# Fitting a nanobody to a charged helical surface

The chemical problem at this site is mixed charge. The target, a TIGR00725 family protein from an Actinomycetes bacterium, presents helices where glutamates and arginines sit among hydrophobic side chains. A binder must cover the hydrophobic patches while leaving charged groups with partners or access to water.

Target sequence: MNTPPYVAVIGASNATEWELASAERVGQLLAEAGYVLVCGGLGGVMDAAARGSAAGGGISIGILPDNERDSASRHLTVAIATGFGEARNVIVARSADAVIAVGGDAVTQLRRLLPQMS

Starting nanobody: QVQLVESGGGLVQAGGSLRLSCTASGRTSSIIDMAWFRQAPGKEREFLATVILGTDTIYYMDSVKGRFTISRDKGKNTVYLQMDSLKPEDTAVYYCTAEALGGLGYEYWGQGTQVTVSS

Modelled complex:
């Protein structure tokens, strides 16, 4: 399969500094690997991951809970307004080939996934 | 293929300040972030702060936020750690580290520099 993998990144809007650093590192690593980042499109972990993706020249897709794109992270490549509220998280999950939950081990999780997804 | 050299450690009285520096050389274009860790005798290594090189975003652990400041000189491939309001609890060997693309986390480490804070 030559289609790039989609990887969902999930985590807190009010994340700790370590979680934000980890999310940004994950976003950058996904971008360098050529993988598409999918997230909820808002702040915290989602924004940090999108920022890392943009810095690495990657593609990021935000699946937003609102009817409008106004709350979207500025770093997203694509923002999709759904109006589904938290139910949009189903779309985030179903769009992805793998999910990274940002916490103390997110970068370790990602590095184990990268060889398996190529 | 990345070498890190720290400097700036030493002995200082509580309440004082030190500035550590770390210069990276070799294949530095692959580095995604540079971080500072420390290790006190008999304790595990502790992550302190990192700078994400692609975005210049800086993150600090709560234990040092407000007292320590990381900064960067892009032209010299150098990262600094300004340590203010030092406490005896900050006594440790301080390590500069780097994480590169294709690696397994923070795989590059400097030799370490001793910081000793006396009462």

All structures and binding effects here are computed, not measured, and may be mistaken. Numbering runs sequentially along each chain, without an antibody scheme. Each round mutates the working design, the best nanobody so far, and is compared with it.

## Round 1: Gly103→Arg

Q: What does Gly103→Arg do in CDR3?

A: It is predicted to be harmful. The glycine backbone hydrogen-bonds to target Arg111, whereas the mutant has no reliable pose. Like charges may repel.

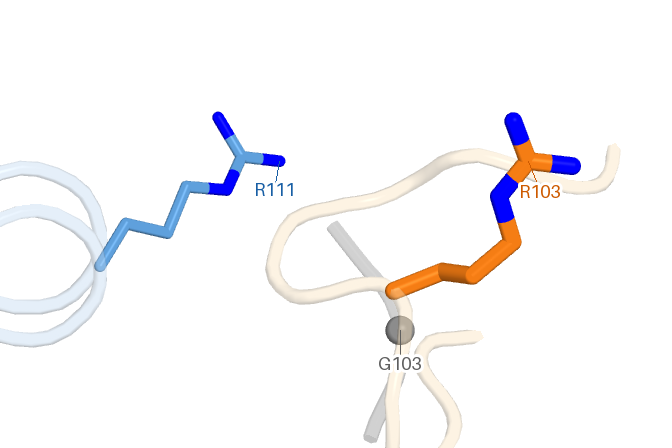
Gly103→Arg near target Arg111, with old side chains gray, new ones orange and target residues blue. Only one of the repeated predictions is pictured each time, with dashes for its possible hydrogen bonds; some don't hold up in repeat predictions, and the text doesn't count them.

## Round 2: Ile52→Leu, Thr55→Asp

Q: How do Ile52→Leu and Thr55→Asp fare in CDR2?

A: Predicted affinity is far lower. Ile52 packs against target Glu24, while Thr55 hydrogen-bonds to it and touches target Arg51. The mutant's placement is uncertain; aspartate might repel the glutamate.

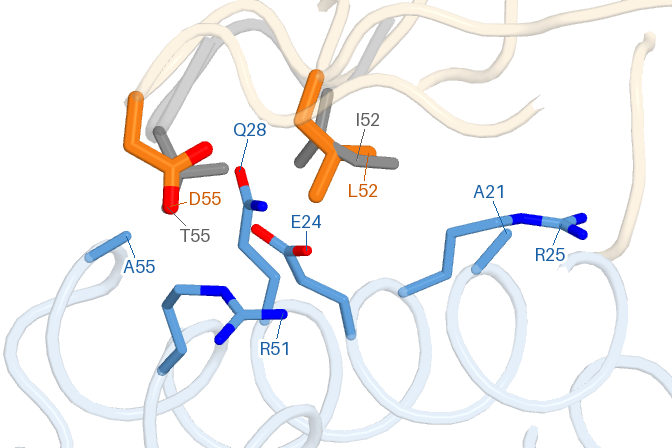
Ile52→Leu and Thr55→Asp overlaid on the earlier pose, near target Glu24 and Arg51.

## Round 3: Thr55→Gln, Gly102→Asn

Q: What follows from Thr55→Gln in CDR2 with Gly102→Asn in CDR3?

A: This is a much poorer predicted binder, without a dependable pose. Glutamine may be too long to reproduce threonine's bond to target Glu24. Gly102 only grazes target Arg111, but its flexibility could matter.

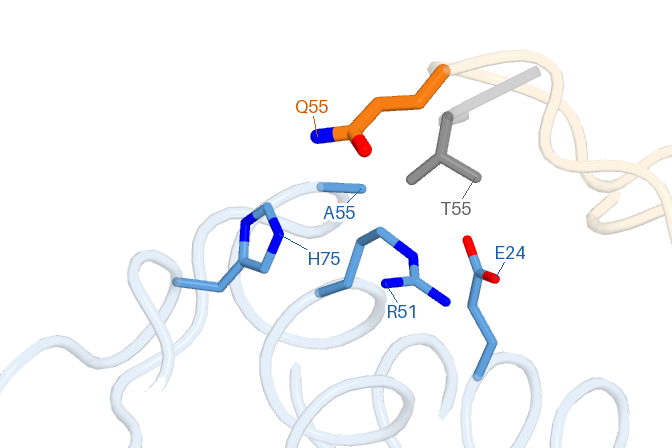
Thr55→Gln overlaid on the earlier pose, near target Glu24 and Arg51.

## Round 4: Thr57→Ser, Ile58→Lys

Q: How do Thr57→Ser and Ile58→Lys fare in CDR2?

A: The pair is predicted to be helpful and enters the working design. Serine gives up threonine's packing on target Glu24, keeps that hydrogen bond and adds one to target Arg51. Residue 58 only brushes target Glu17, before and after. A smaller hydroxyl side chain may fit better, though neither mutation is tested alone.

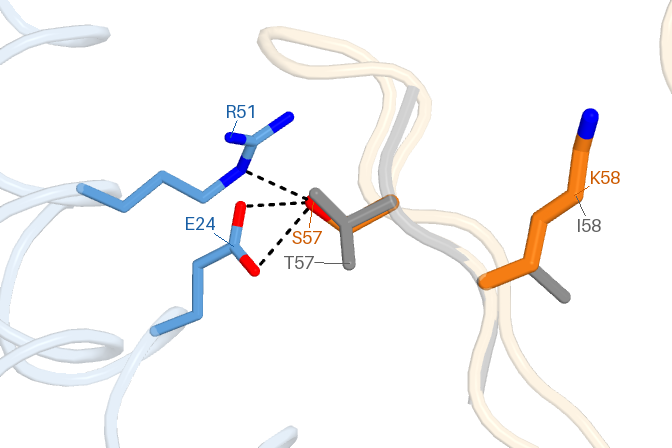
Thr57→Ser and Ile58→Lys, with target Glu24 and Arg51.

## Round 5: Ile52→Thr, Tyr59→Val

Q: What happens with Ile52→Thr and Tyr59→Val in CDR2?

A: Predicted affinity is much lower, and no clear pose emerges. Ile52 rests on target Glu24 and Arg25. Tyr59 covers target Glu17, Leu20 and Ala21 and hydrogen-bonds to Glu24. Valine lacks both its reach and its hydroxyl.

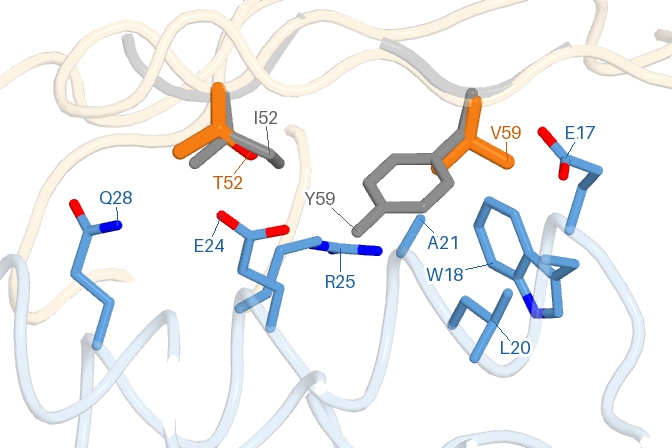
Tyr59→Val and Ile52→Thr overlaid on the earlier pose, near target Glu17, Leu20, Ala21 and Glu24.

## Round 6: Tyr106→Glu

Q: What is the effect of Tyr106→Glu in CDR3?

A: The mutant is a poorer predicted binder. Tyrosine's packing on target Arg25 disappears, as does Ile52's. The backbones of binder residues 105 and 106 now bond to target Arg111, which loses Ala100's bond and Glu99's packing. The new charge forms no salt bridge to compensate.

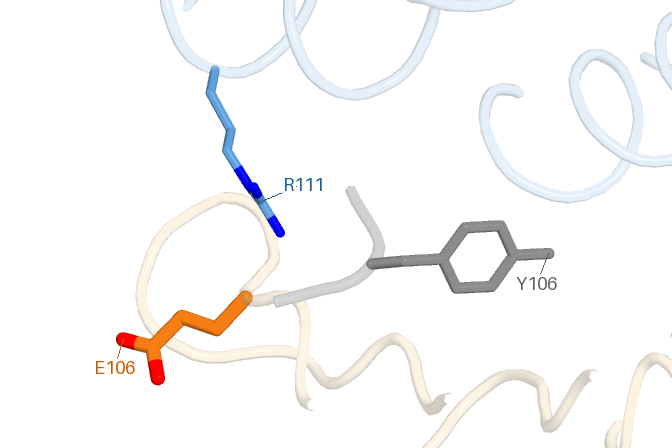
Tyr106→Glu near target Arg111, with the old binder overlaid on the new pose.

## Round 7: Gly103→Ile, Gly105→Trp

Q: How does CDR3 respond to Gly103→Ile and Gly105→Trp?

A: The pair is predicted to be very harmful. Gly103 bonds to target Arg111 through its backbone, and Gly105 skims the same residue. The mutant cannot be placed reliably, perhaps because bulk distorts the loop.

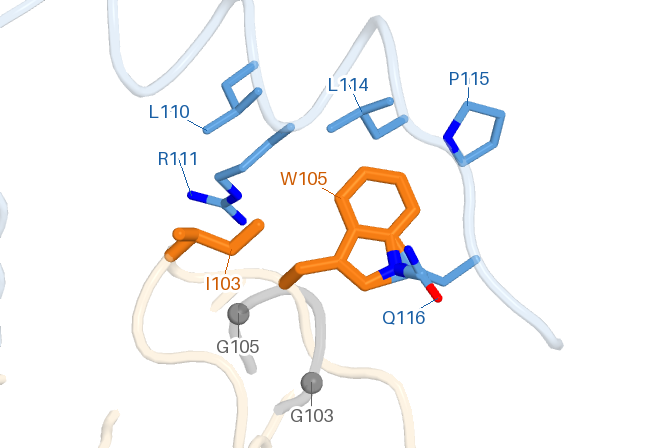
Gly105→Trp and Gly103→Ile near target Arg111 and Leu114.

## Round 8: Glu99→Trp

Q: What does Glu99→Trp do in CDR3?

A: Predicted affinity is far lower. Glutamate forms salt bridges with target Arg25 and Arg111; tryptophan instead packs on target Arg25 and Val107. The binder's Ile52 and Tyr106 lose their packing on Arg25, and Ala100 loses its bond to Arg111.

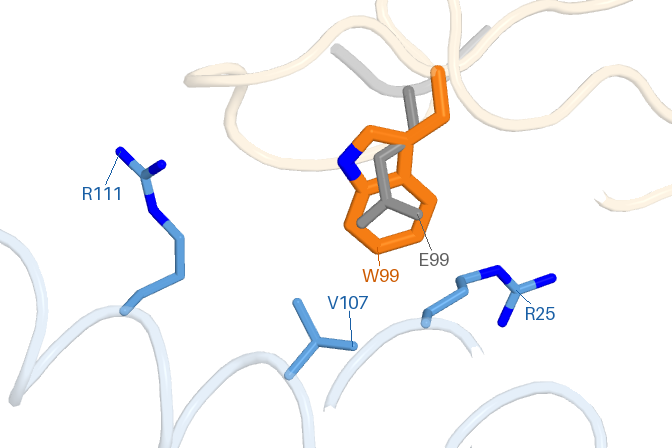
Glu99→Trp with target Arg25, Val107 and Arg111.

## Round 9: Glu99→Tyr

Q: What does Glu99→Tyr do at the same position?

A: It is predicted to be harmless, leaving the design about level, and is not kept. Tyrosine packs as tryptophan does, with similar losses. However, the binder's Ile32 now packs on target Arg25, Tyr106 hydrogen-bonds to it, and Leu104 packs on target Arg111. These gains may offset the missing salt bridges.

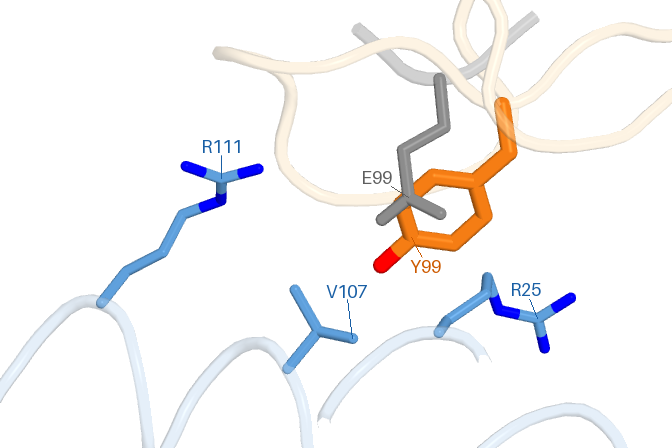
Glu99→Tyr with target Arg25, Val107 and Arg111.

## Round 10: Thr55→Tyr, Tyr59→Val

Q: How do Thr55→Tyr and Tyr59→Val fare in CDR2?

A: They give a far poorer predicted binder, with no settled pose. Both original hydroxyls bond to target Glu24. Valine cannot, and a tyrosine at 55 would probably put its hydroxyl elsewhere.

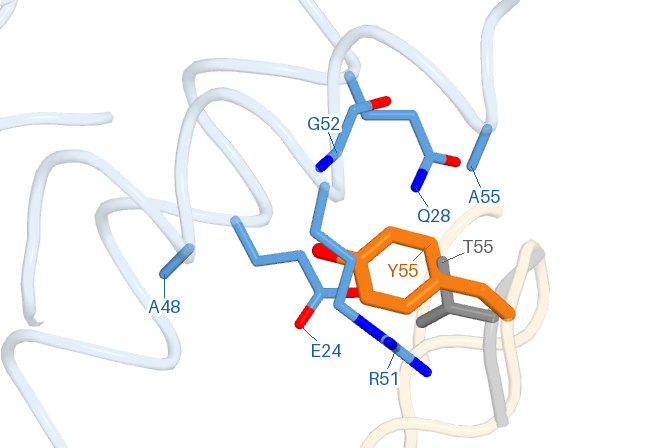
Thr55→Tyr overlaid on the earlier pose, near target Glu24 and Arg51.

## Round 11: Tyr59→Leu, Leu101→Phe

Q: What comes of Tyr59→Leu in CDR2 with Leu101→Phe in CDR3?

A: The combination is predicted to be strongly harmful, and its pose is uncertain. Leucine cannot supply Tyr59's hydrogen bond to target Glu24, while phenylalanine may fit badly where Leu101 meets target Glu32.

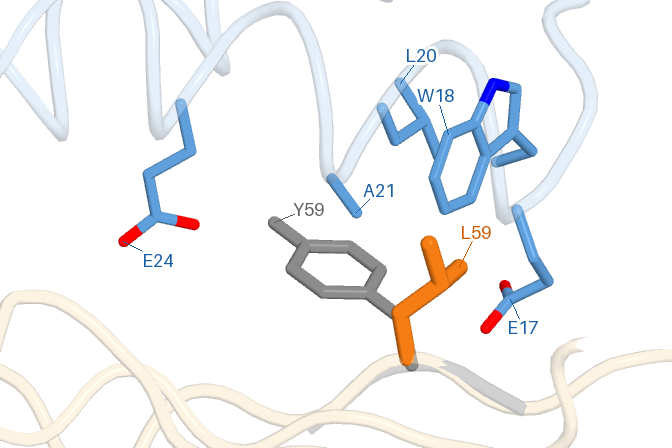
Tyr59→Leu overlaid on the earlier pose, near target Leu20, Ala21 and Glu24.

## Round 12: Asp33→Pro, Thr55→Asp

Q: What happens with Asp33→Pro in CDR1 and Thr55→Asp in CDR2?

A: Predicted affinity is much lower, with no trustworthy pose. Asp33 lies against target Arg25, and proline could strain the backbone there. Aspartate at 55 again replaces a hydrogen-bond donor to target Glu24 with a like charge.

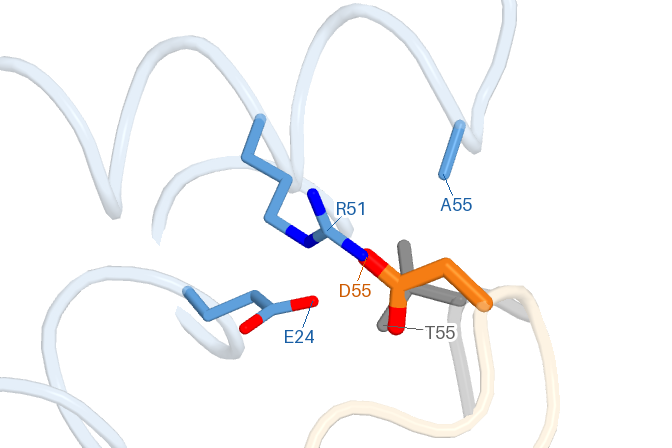
Thr55→Asp overlaid on the earlier pose, near target Glu24 and Arg51.

## Round 13: Ile52→Val, Ala100→Ile

Q: What follows from Ile52→Val in CDR2 with Ala100→Ile in CDR3?

A: The result is a much poorer predicted binder whose placement is unclear. Valine may reach target Glu24 and Arg25 less well, and a branched residue at 100 could disturb alanine's backbone bond to target Arg111.

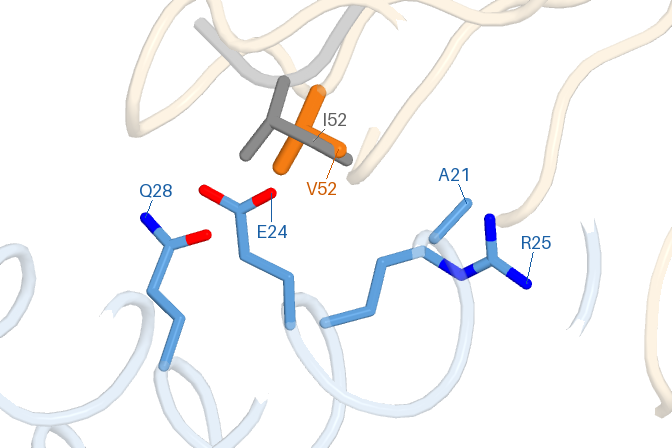
Ile52→Val near target Glu24 and Arg25.

## Round 14: Gly105→Asp

Q: What is the effect of Gly105→Asp in CDR3?

A: Predicted affinity is higher, and the mutation joins the working design. Glycine hardly meets target Arg111, but aspartate forms a salt bridge with it. It also packs on target Val107 and Thr108 and hydrogen-bonds to Thr108's side chain and backbone. This close chemical match apparently outweighs the loss of Glu99's packing on Arg111.

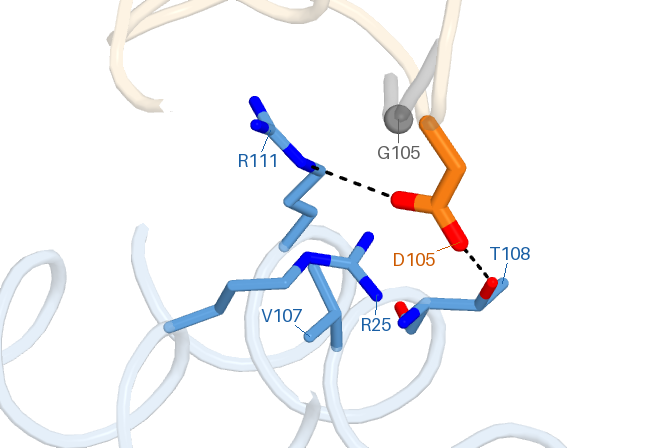
Gly105→Asp with target Arg25, Val107, Thr108 and Arg111.

## Round 15: Ile52→Val, Ser57→Asp

Q: How do Ile52→Val and Ser57→Asp fare in CDR2?

A: They are predicted to be harmful. The pose changes, with residue 52 leaving target Glu24 and Arg25 for target Phe84. Serine's bond to Glu24 is lost and aspartate finds no lasting partner, possibly reflecting repulsion at the original site.

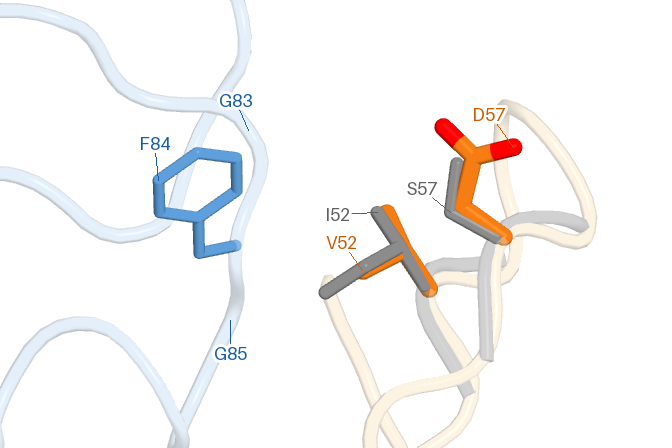
Ile52→Val and Ser57→Asp near target Phe84, with the old binder overlaid on the new pose.

## Round 16: Thr55→Ser, Tyr106→Phe

Q: What comes of Thr55→Ser in CDR2 with Tyr106→Phe in CDR3?

A: Predicted affinity is far lower, without a reliable pose. Serine retains a hydroxyl for target Glu24, and phenylalanine retains a ring for target Trp18 and Arg25, so the contacts do not readily explain the loss.

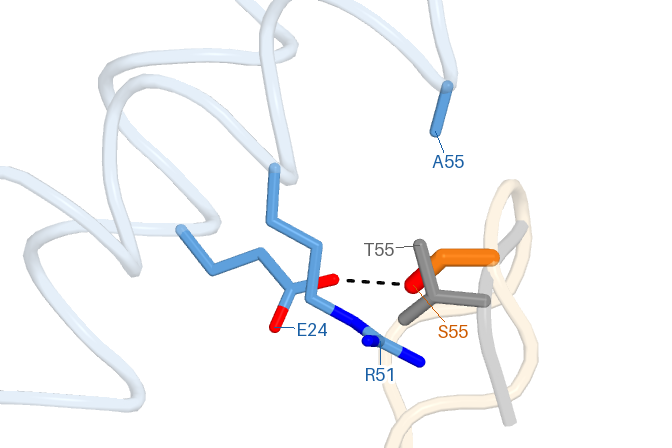
Thr55→Ser near target Glu24 and Arg51.

## Round 17: Gly54→Leu, Leu101→Ile

Q: What happens with Gly54→Leu in CDR2 and Leu101→Ile in CDR3?

A: This mutant is a far poorer predicted binder, and its pose is unresolved. Gly54 just grazes target Gln28 and Ala55, where leucine may be too large. Isoleucine's branching could also upset Leu101's packing on target Glu32.

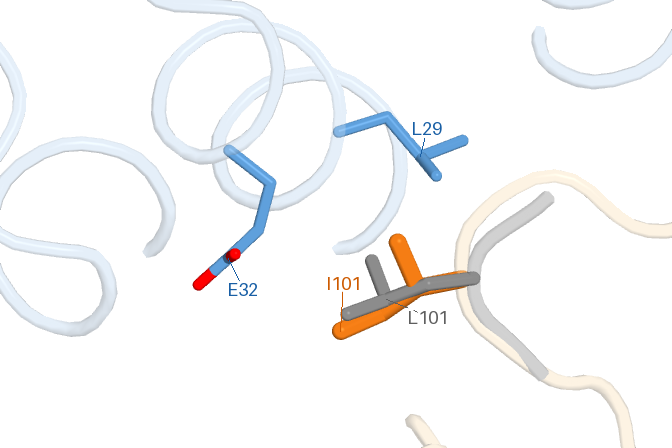
Leu101→Ile overlaid on the earlier pose, near target Leu29 and Glu32.

## Round 18: Gly54→Ala, Leu104→Ile

Q: What follows from Gly54→Ala in CDR2 with Leu104→Ile in CDR3?

A: This better predicted binder becomes the working design. Contact stays marginal at both positions, 54 with target Gln28 and Ala55, and 104 with target Arg111. Yet Glu99 regains packing on Arg111, and Leu101 adds a backbone bond to it. The pair may act through loop shape.

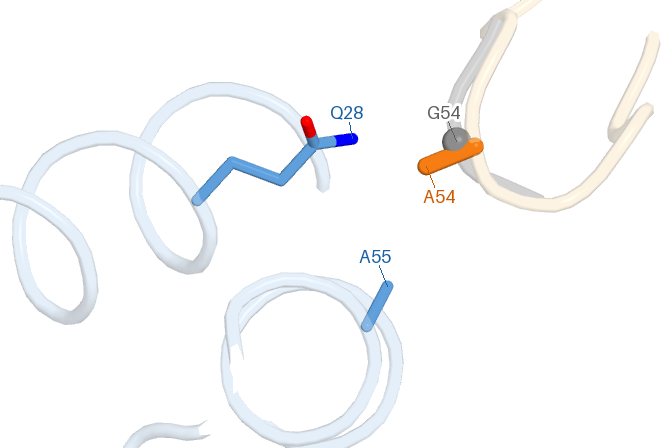
Gly54→Ala near target Gln28 and Ala55.

## Round 19: Ile52→Val, Glu99→Ser

Q: How do Ile52→Val in CDR2 and Glu99→Ser in CDR3 fare?

A: They are predicted to be very harmful, leaving no convincing pose. Valine shortens the side chain resting on target Glu24. Serine offers neither glutamate's salt bridges to target Arg25 and Arg111 nor tyrosine's packing surface.

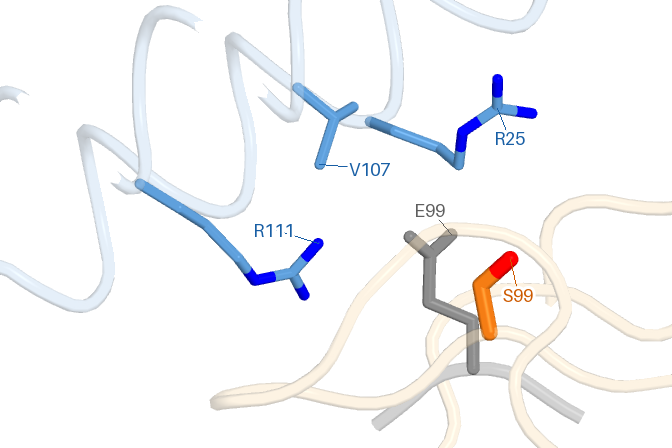
Glu99→Ser near target Arg25, Val107 and Arg111.

## The resulting design

The best design carries Gly54→Ala, Thr57→Ser, Ile58→Lys, Leu104→Ile and Gly105→Asp. It is a far better predicted binder than the starting nanobody, with a confidently modelled interface.

Final nanobody: QVQLVESGGGLVQAGGSLRLSCTASGRTSSIIDMAWFRQAPGKEREFLATVILATDSKYYMDSVKGRFTISRDKGKNTVYLQMDSLKPEDTAVYYCTAEALGGIDYEYWGQGTQVTVSS

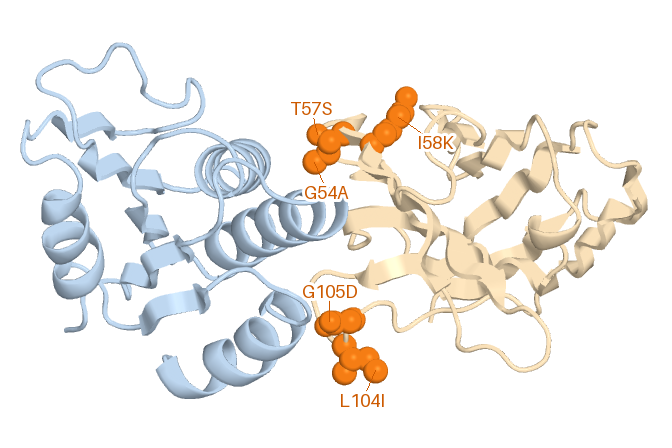
The final complex, with the target pale blue, the binder pale orange and mutated side chains as orange spheres.

## What this target wants

Around target Glu24, the predictions favor neutral hydroxyls at binder positions 55, 57 and 59, with Ile52 packed alongside. Tyr59 also covers target Leu20 and Ala21. Nearby, the binder's Phe47 meets target Trp18, and its Lys65 pairs with target Glu17.

At target Arg25 and Arg111, they favor acids at binder positions 99 and 105, although tyrosine is tolerated at 99. The binder's Tyr106 packs on target Trp18 and Arg25, while the backbone of residues 100 to 103 bonds to Arg111.

The predictions argue against arginine at 103, tryptophan at 99 and glutamate at 106. They also discourage acids at 55 or 57 and replacing Ile52, Thr55, Tyr59 or Leu101, though that evidence comes only from paired mutations.